Ranked variants of a minibinder against a Streptomyces ricin B lectin domain

The target is a ricin B lectin domain-containing protein from Streptomyces, and the sequence used here may be a single domain of it. The site is a surface of strands and loops that offers an exposed strand edge, nonpolar patches and a group of arginines. All structures and effects on binding described here are computational predictions, not measurements.

Target sequence: MVNLSTGRCLDIRDGDLEQGNDVVTAPCSGSATQRWRFDTYLGVLRSAADDDFCLDSRGATDRGVGIWTCDSVHSDNGDNLRFSVGPDGTIRPDIAIETAVTPDGRHGVALRPLDGERDQRWRAGTR

Starting design, a 64-residue minibinder: MEILNIKVRKPDGEIRNYSIDLDDVGQFKAVIRALLKDDGIRAVELTLSSPEAWERYDELFDAL

The predicted pose of the binder on its target:
């Protein structure tokens, strides 16, 4: 996943595939931790590094974005793992559909109100 | 000729498919604008065959 403004990729901090770890932006490296597959049936973004881990909104707009086990999509908090991907390249969490995954600072990621800017637009990245 | 394939998934499981010639700028704009206004979309999957086709897509999208 490559950000169309910064050219950085959506990545897992330090490559650590652990529940609750942070999602960050990093220089695009081709690492499996920078590749994501959208499971359109469940509405979840699975990591290519380990497809048991999914992008996690953490249930609020002020907690950043992380990873969690995809099986939790079936739990009472399953909506924390659900996202919609629009034709504009926005990645919007079900818990706050008026927000999108956005770079925050040098390496961070936040859920910020939709503003139409290119820094909220992502493309499934290869290279 | 580059064909943009669009797969749209709705939350209720309905799937719609579109195929657009990127040389047909009017059709591109009409379809993409309609999708941007549709607040009932779960996912949009776009398929193009080359990096050059993606560059053309970006030019058309940014001109909306």
């Amino acid at each position: 996943m490559v950000n169309l403004s910064t050219g950085r990729c959506l990545d897992i901090r330090d490559g650590d595939l652990e529940q609750g770890n942070d999602v960050v932006t990093a220089p695009c490296s081709g690492s499996a931790t920078q590749r994501w597959r959208f499971d359109t049936y469940l509405g979840v973004l699975r990591s290519a590094a380990d497809d048991d881990f999914c992008l996690d909104s953490r249930g609020a707009t002020d907690r950043g974005v992380g990873i969690w086990t995809c099986d939790s999509v079936h739990s009472d908090n399953g909506d924390n793992l659900r996202f919609s991907v629009g034709p504009d390249g926005t990645i919007r969490p079900d818990i706050a559909i008026e927000t999108a995954v956005t770079p925050d600072g040098r390496h961070g990621v936040a859920l910020r109100p939709l503003d139409g800017e290119r820094d909220q637009r992502w493309r499934a990245g290869t290279r | 000729m580059e064909i943009l394939n669009i797969k749209v998934r709705k939350p209720d499981g309905e799937i719609r498919n579109y195929s657009i010639d990127l040389d047909d700028v009017g059709q591109f704009k009409a379809v993409i604008r309609a999708l941007l206004k549709d607040d009932g979309i779960r996912a949009v999957e776009l398929t193009l065959s080359s990096p050059e086709a993606w560059e053309r897509y970006d030019e058309l999208f940014d001109a909306l």

At the start, R42 and V44 in the binder's third strand form backbone hydrogen bonds with target V85, while binder A43 rests on target F38 and binder R9 meets target T40. L35 and L36 in the binder's first helix cover target P87, and the second helix faces target R118, R121 and R123. Each candidate is made from, and compared with, the best design so far, called the reference. Mutations always refer to the binder.

The first candidate carries E55D, and its predicted hold on the target is neither tighter nor looser. E55, in the second helix, has no lasting partner, whereas the shorter aspartate forms a salt bridge with target R127, as does binder D58. Binder R42 also rearranges its hydrogen bonds, losing the one to target F83. R127 ends the target chain and may be too mobile to be a useful partner. The mutation is not kept.

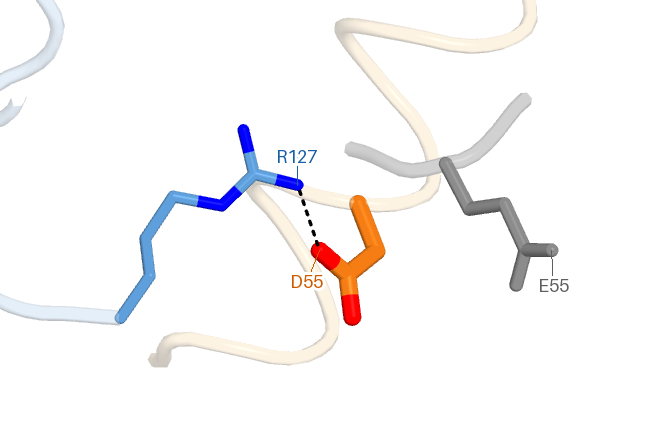
E55D near target R127, with the old side chain in gray, the new one in orange and target residues in blue. In every panel, a dashed line is a polar contact in that particular model; the discussion ignores those that don't recur across predictions.

The R42E variant should bind less tightly than the reference. Besides pairing its backbone with the target strand, R42 lies against target F38, hydrogen-bonds to target S84 and the F83 backbone, and forms a salt bridge with target D94. The glutamate variant cannot be placed reliably, but a negative charge near D94 would plausibly turn attraction into repulsion. R42 stays.

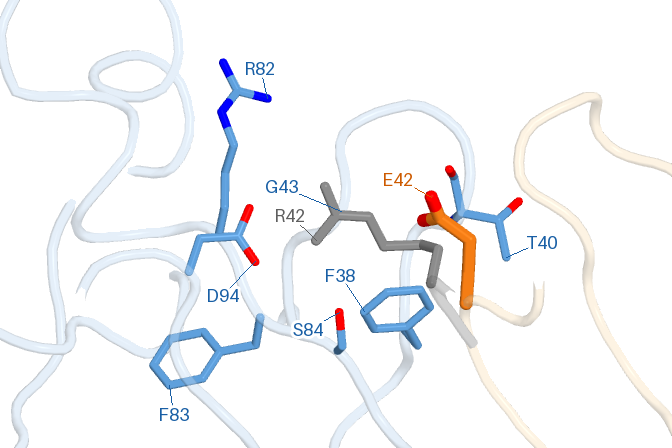
R42E among target F38, F83, S84 and D94.

With D62P, predicted binding comes out weaker than for the reference. D62, near the end of the second helix, forms salt bridges with target R118 and R121. Proline has no charge and lacks the amide hydrogen used in helical bonding, so either property could be responsible. No dependable complex is obtained, and D62 is retained.

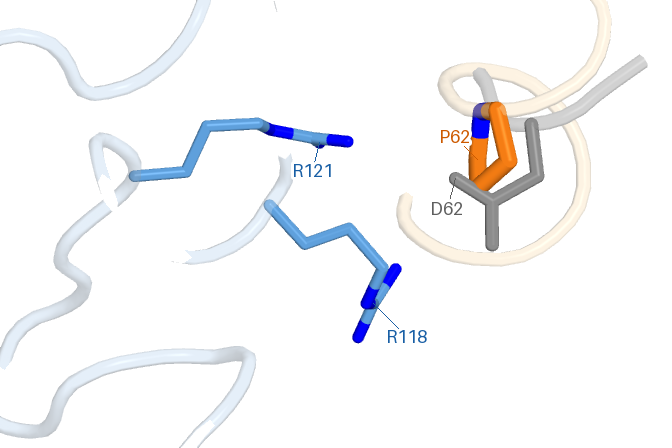
D62P beside target R118 and R121.

What P11R does, in the model, is boost binding. P11 sits in a binder loop and makes no consistent contact. Arginine reaches across to hydrogen-bond with target S84 and lie against target I97, probably because its long side chain offers both a polar tip and a nonpolar stem. This candidate becomes the reference.

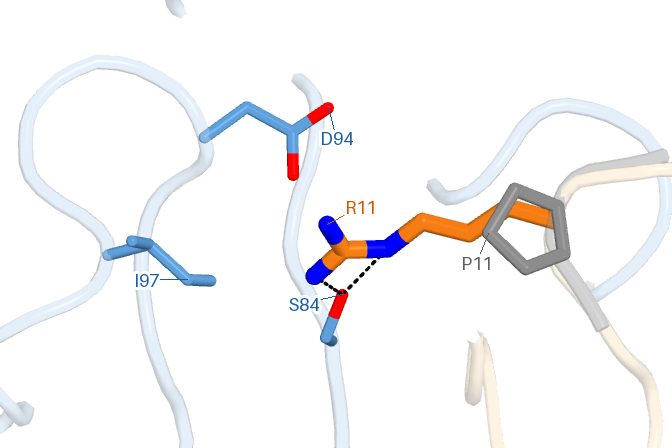
P11R with target S84, D94 and I97.

Given R9E and F61V, the variant is expected to equal the reference in binding. In the first strand, E9 keeps the hydrogen bond to target T40 but gives up the arginine's packing against target T40 and Y41. In the second helix, the smaller V61 still touches target R121 but no longer reaches target D88.

Elsewhere, binder R11 and D58 gain salt bridges with target D94 and R121, respectively, binder I32 meets target P87, and binder A43 leaves target T40. The gains may offset the losses. Neither mutation is carried forward.

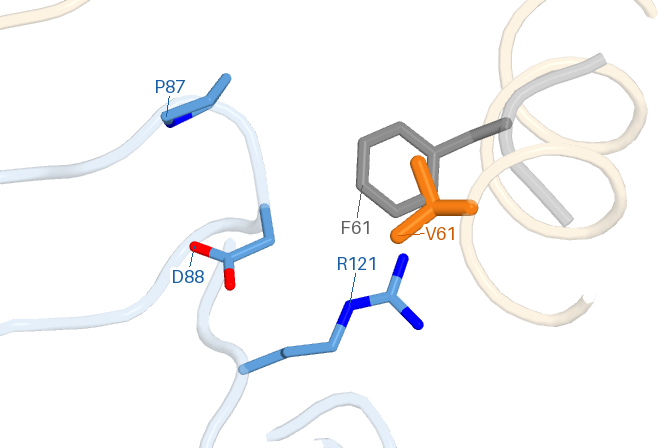
F61V with target P87, D88 and R121.

The next candidate combines L36M and Y57D, and its predicted hold is much looser. In the reference, L36 of the first helix covers target P87 and D88, and Y57 of the second helix hydrogen-bonds to the backbone of that proline. Aspartate is probably too short for this bond and may bring negative charge near target D88. The variant has no reliable placement, and the two effects cannot be separated. Both mutations are dropped.

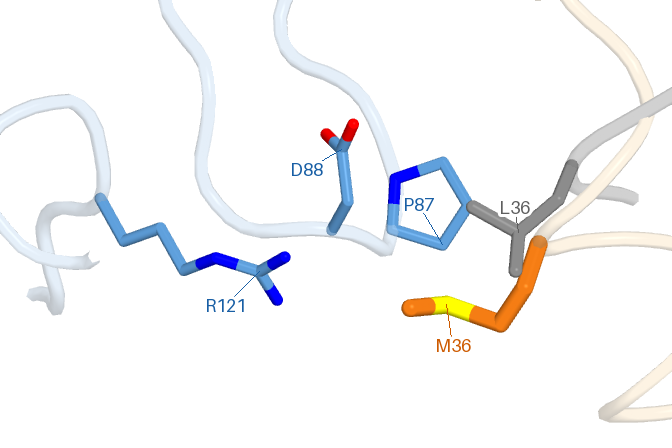
L36M with target P87, D88 and R121.

The variant with L36F and A43I should bind far less tightly than the reference. Both mutations add bulk, one over target P87 and D88 and the other where A43 touches target F38 and T40. A rigid ring at 36 or branching next to the backbone at 43 might disturb the fit, but the modelled complex is too uncertain to say which. The reference is unchanged.

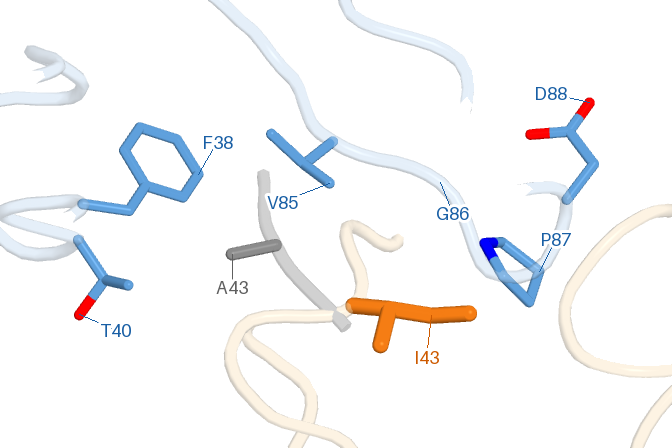
A43I, laid onto the earlier design's pose, with target F38, T40, V85 and P87.

With E55D, now in the design carrying R11, computed binding comes out about equal to the reference. E55 again has no stable partner, and this time the aspartate only grazes target R127. The length of this peripheral acidic side chain seems to matter little, and E55 stays.

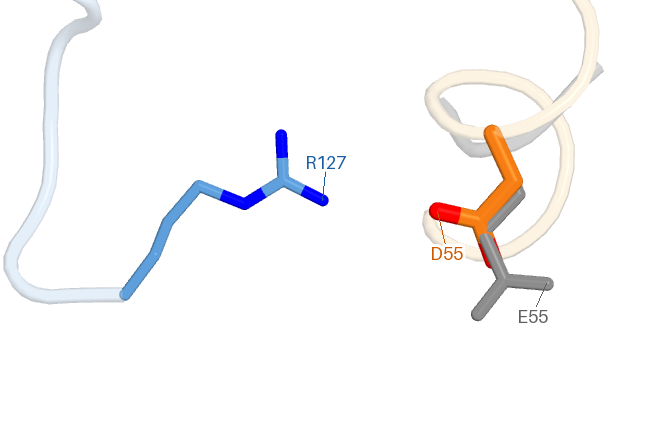
E55D beside target R127.

Together, L36Y and V44M are predicted to reduce binding sharply. V44 pairs with the backbone of target V85 and fits against target G86 and P87, while L36 covers the same proline from the first helix. Two larger side chains may crowd this spot, and methionine favors strands less than valine does. With no trustworthy bound structure, neither mutation can be singled out, and neither is kept.

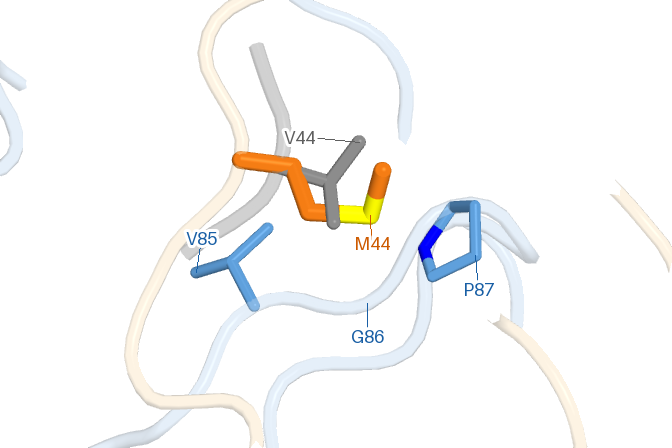
V44M with target V85, G86 and P87.

Given L36D, the variant is expected to fall short of the reference in binding. The leucine's packing against target P87 and D88 disappears, and the aspartate merely brushes target R92. A new salt bridge between binder R11 and target D94 does not make up the difference. This single mutation suggests that a short, charged group is poor cover for a proline ring beside an acidic residue. L36 is retained.

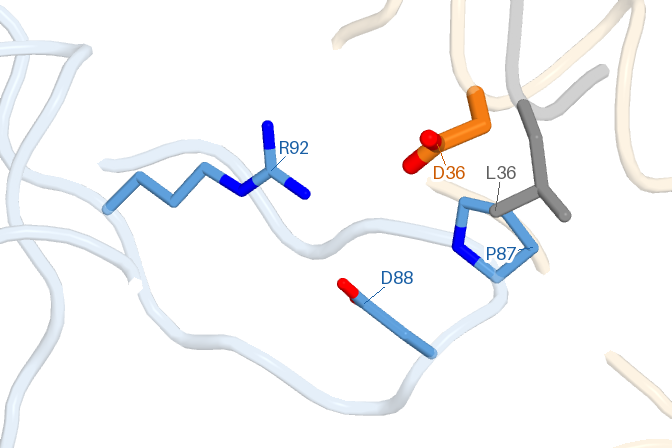
L36D with target P87, D88 and R92.

Another candidate pairs I41N with D58Q, and its modelled hold is looser. I41, in the loop before the third strand, only skims target S84 and V85, whereas D58 in the second helix forms a salt bridge with target R123. Neutral glutamine cannot reproduce that charge pairing, but the variant's position on the target is uncertain and the loop mutation may also contribute. Both are set aside.

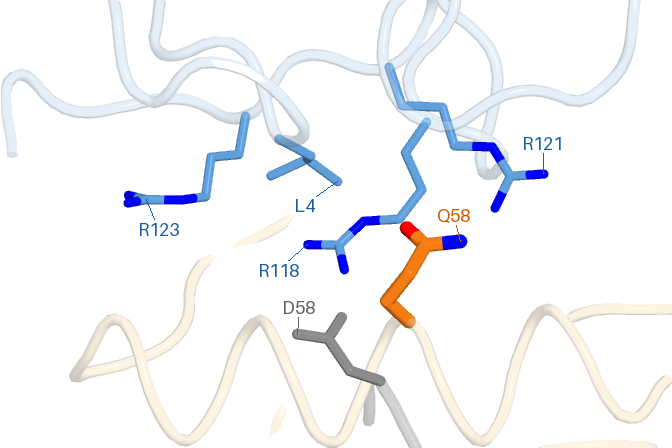
D58Q with target L4, R118, R121 and R123.

The R42Y variant should bind much less tightly than the reference. Here the arginine lies along target F38 and G43 while making its polar contacts with target F83, S84 and D94. Tyrosine cannot form the salt bridge, and its broad, stiff ring may not fit where a flexible chain does. No convincing complex is available to test this reading, and R42 stays.

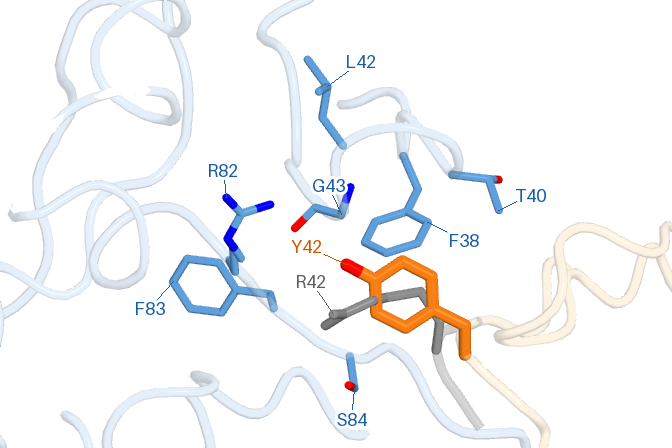
R42Y among target F38, G43, F83 and S84.

With A43Y, predicted binding comes out stronger than for the reference. Tyrosine keeps the alanine's contacts with target F38 and T40 and extends to target V85, although binder Y57 loses its hydrogen bond to the target P87 backbone. The flat ring appears to cover a largely nonpolar patch that a methyl group leaves partly open. Size alone at 43 therefore does not explain the earlier result for L36F with A43I. The new reference carries P11R and A43Y.

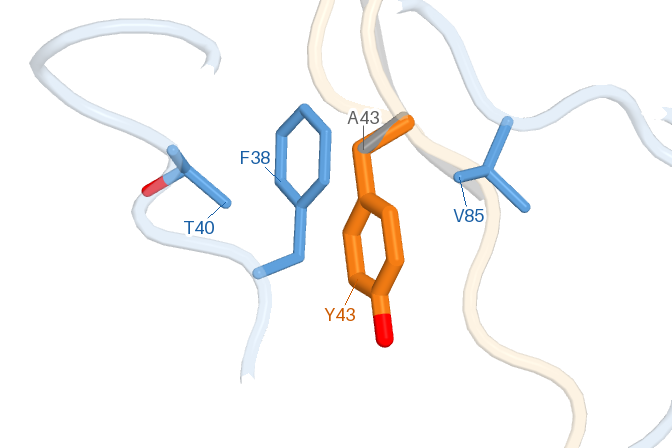
A43Y with target F38, T40 and V85.

What R42I does, by prediction, is leave binding as it was. Isoleucine retains the packing against target F38 and the backbone pairing with target V85. The arginine's polar contacts with target F83, S84 and D94 are lost, as is the hydrogen bond from binder R11 to target S84. A branched, strand-favoring hydrophobic residue may compensate for them, at least beside Y43. The reference keeps R42.

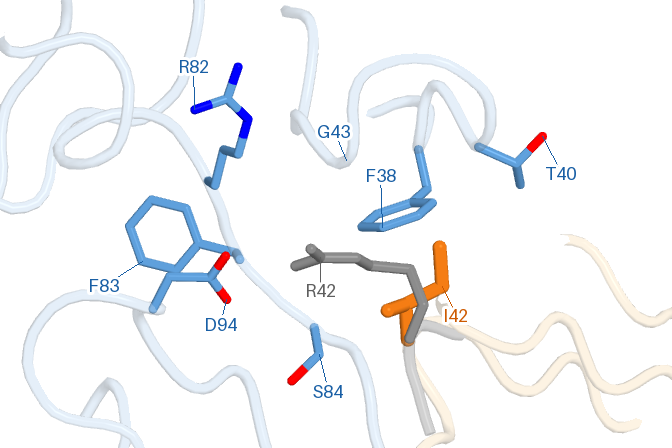
R42I among target F38, F83, S84 and D94.

Given D58W and F61D, the variant is expected to fall far short of the reference in binding. Tryptophan removes the charge that pairs with target R123, and aspartate replaces a ring that rests against target D88 and R121. Lost charge pairing, added bulk and repulsion from D88 are all possible causes, since the bound arrangement is unresolved. Neither mutation is kept.

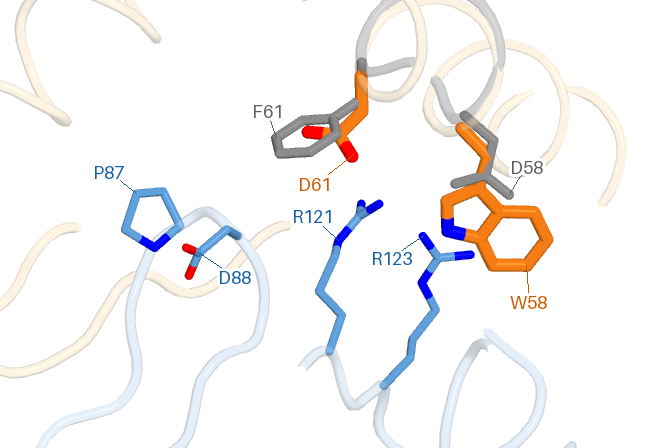
F61D and D58W, laid onto the earlier design's pose, with target P87, D88, R121 and R123.

For the candidate carrying R42A, the predicted hold is much looser. Alanine still touches target F38 and pairs with target V85, but the arginine's other polar contacts vanish and binder Y43 comes away from target T40. Isoleucine has the same partners without the penalty, so the contacts explain the difference only in part. A methyl group probably buries too little surface to compensate. R42 is retained.

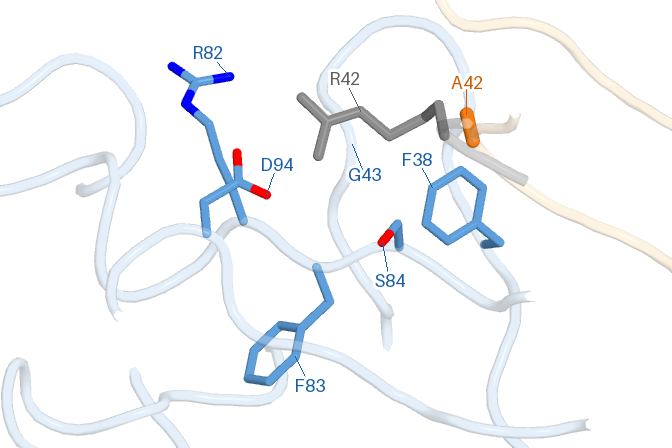
R42A among target F38, G43, F83, S84 and D94.

The V44L variant should bind far less tightly than the reference. Leucine still lies against target G86 and P87, but the backbone hydrogen bond to target V85 is gone. The longer side chain likely holds the two strands apart, which illustrates how a conservative substitution can be costly where backbones must meet. V44 stays.

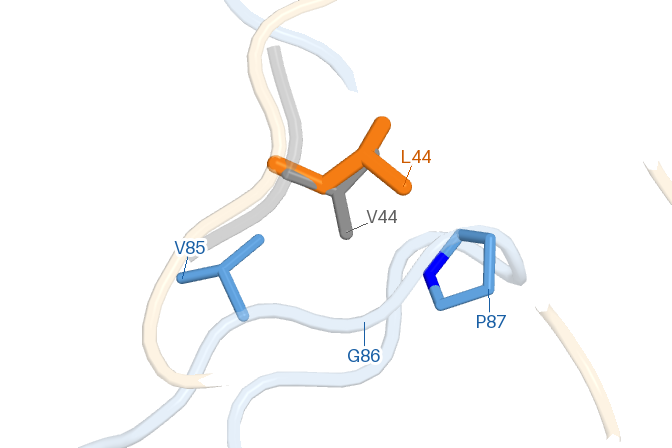
V44L with target V85, G86 and P87.

With R9H and P51D, computed binding comes out stronger than for the reference. H9 packs against target T40 without the arginine's hydrogen bond. P51, early in the second helix, has no regular partner, and D51 makes only glancing contact with target R127. Elsewhere, binder R11 gains a salt bridge with target D94, and binder Y57 regains its bond to the target P87 backbone.

The local contacts do not readily explain the gain. Both mutations make the binder less positive, which may suit an arginine-rich site, but neither is tested alone. Both enter the reference.

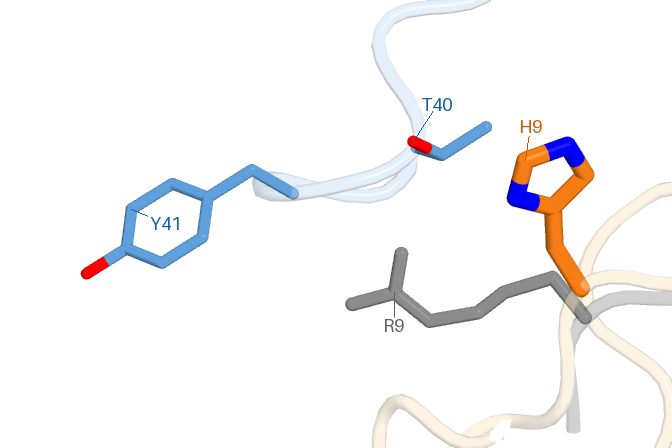
R9H beside target T40 and Y41.

Together, D51N and D58H are predicted to reduce binding greatly. N51 loses the faint contact with target R127, and H58 rests against target L4 instead of forming a salt bridge with target R123. Removing two negative charges from the helix that faces these arginines is a plausible cause, although the share of each is unknown. Neither mutation is kept.

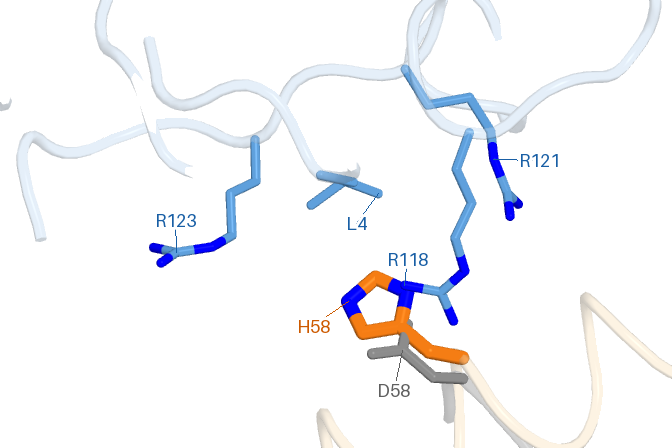
D58H with target L4, R118, R121 and R123.

The best design overall carries R9H, P11R, A43Y and P51D. It ranks far above the starting design in predicted binding, and its interface is modelled with confidence.

Final sequence: MEILNIKVHKRDGEIRNYSIDLDDVGQFKAVIRALLKDDGIRYVELTLSSDEAWERYDELFDAL

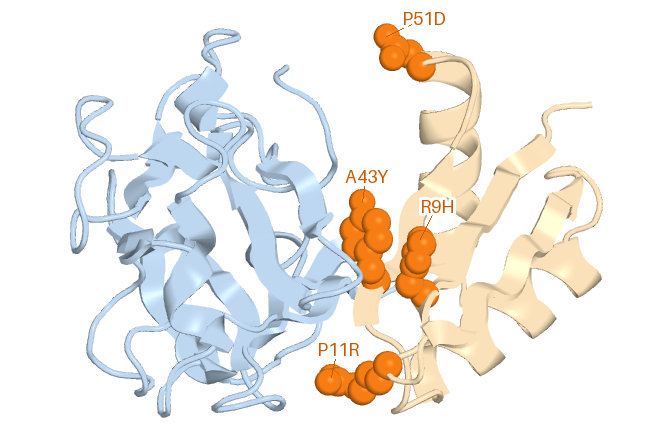
The final complex, with the target in pale blue, the binder in pale orange and the side chains that differ from the start as orange spheres.

The predictions favor a binder whose third strand pairs closely with target V85 through positions 42 and 44. Position 44 suits a compact valine, and even leucine is heavily penalized. Position 43 benefits from a tyrosine spread over target F38, T40 and V85. Position 42 suits arginine, which combines packing with polar contacts, or isoleucine when Y43 is present, while glutamate, tyrosine and alanine are disfavored. An arginine at loop position 11 extends the interface to target S84 and D94.

Around this strand, the predictions favor leucine at binder position 36, which joins L35 and Y57 around target P87, and an acidic second helix, with D58 facing target R123 and D62 facing target R118 and R121. Binder W54 and F61 pack against these arginines, although valine at 61 is tolerated alongside E9. H9 and D51 are favored as a pair, and position 55 accepts either acid. Aspartate at 36 and proline at 62 are best avoided. So, on the less direct evidence of double mutants, are other replacements for L36 and loss of the negative charge at 58.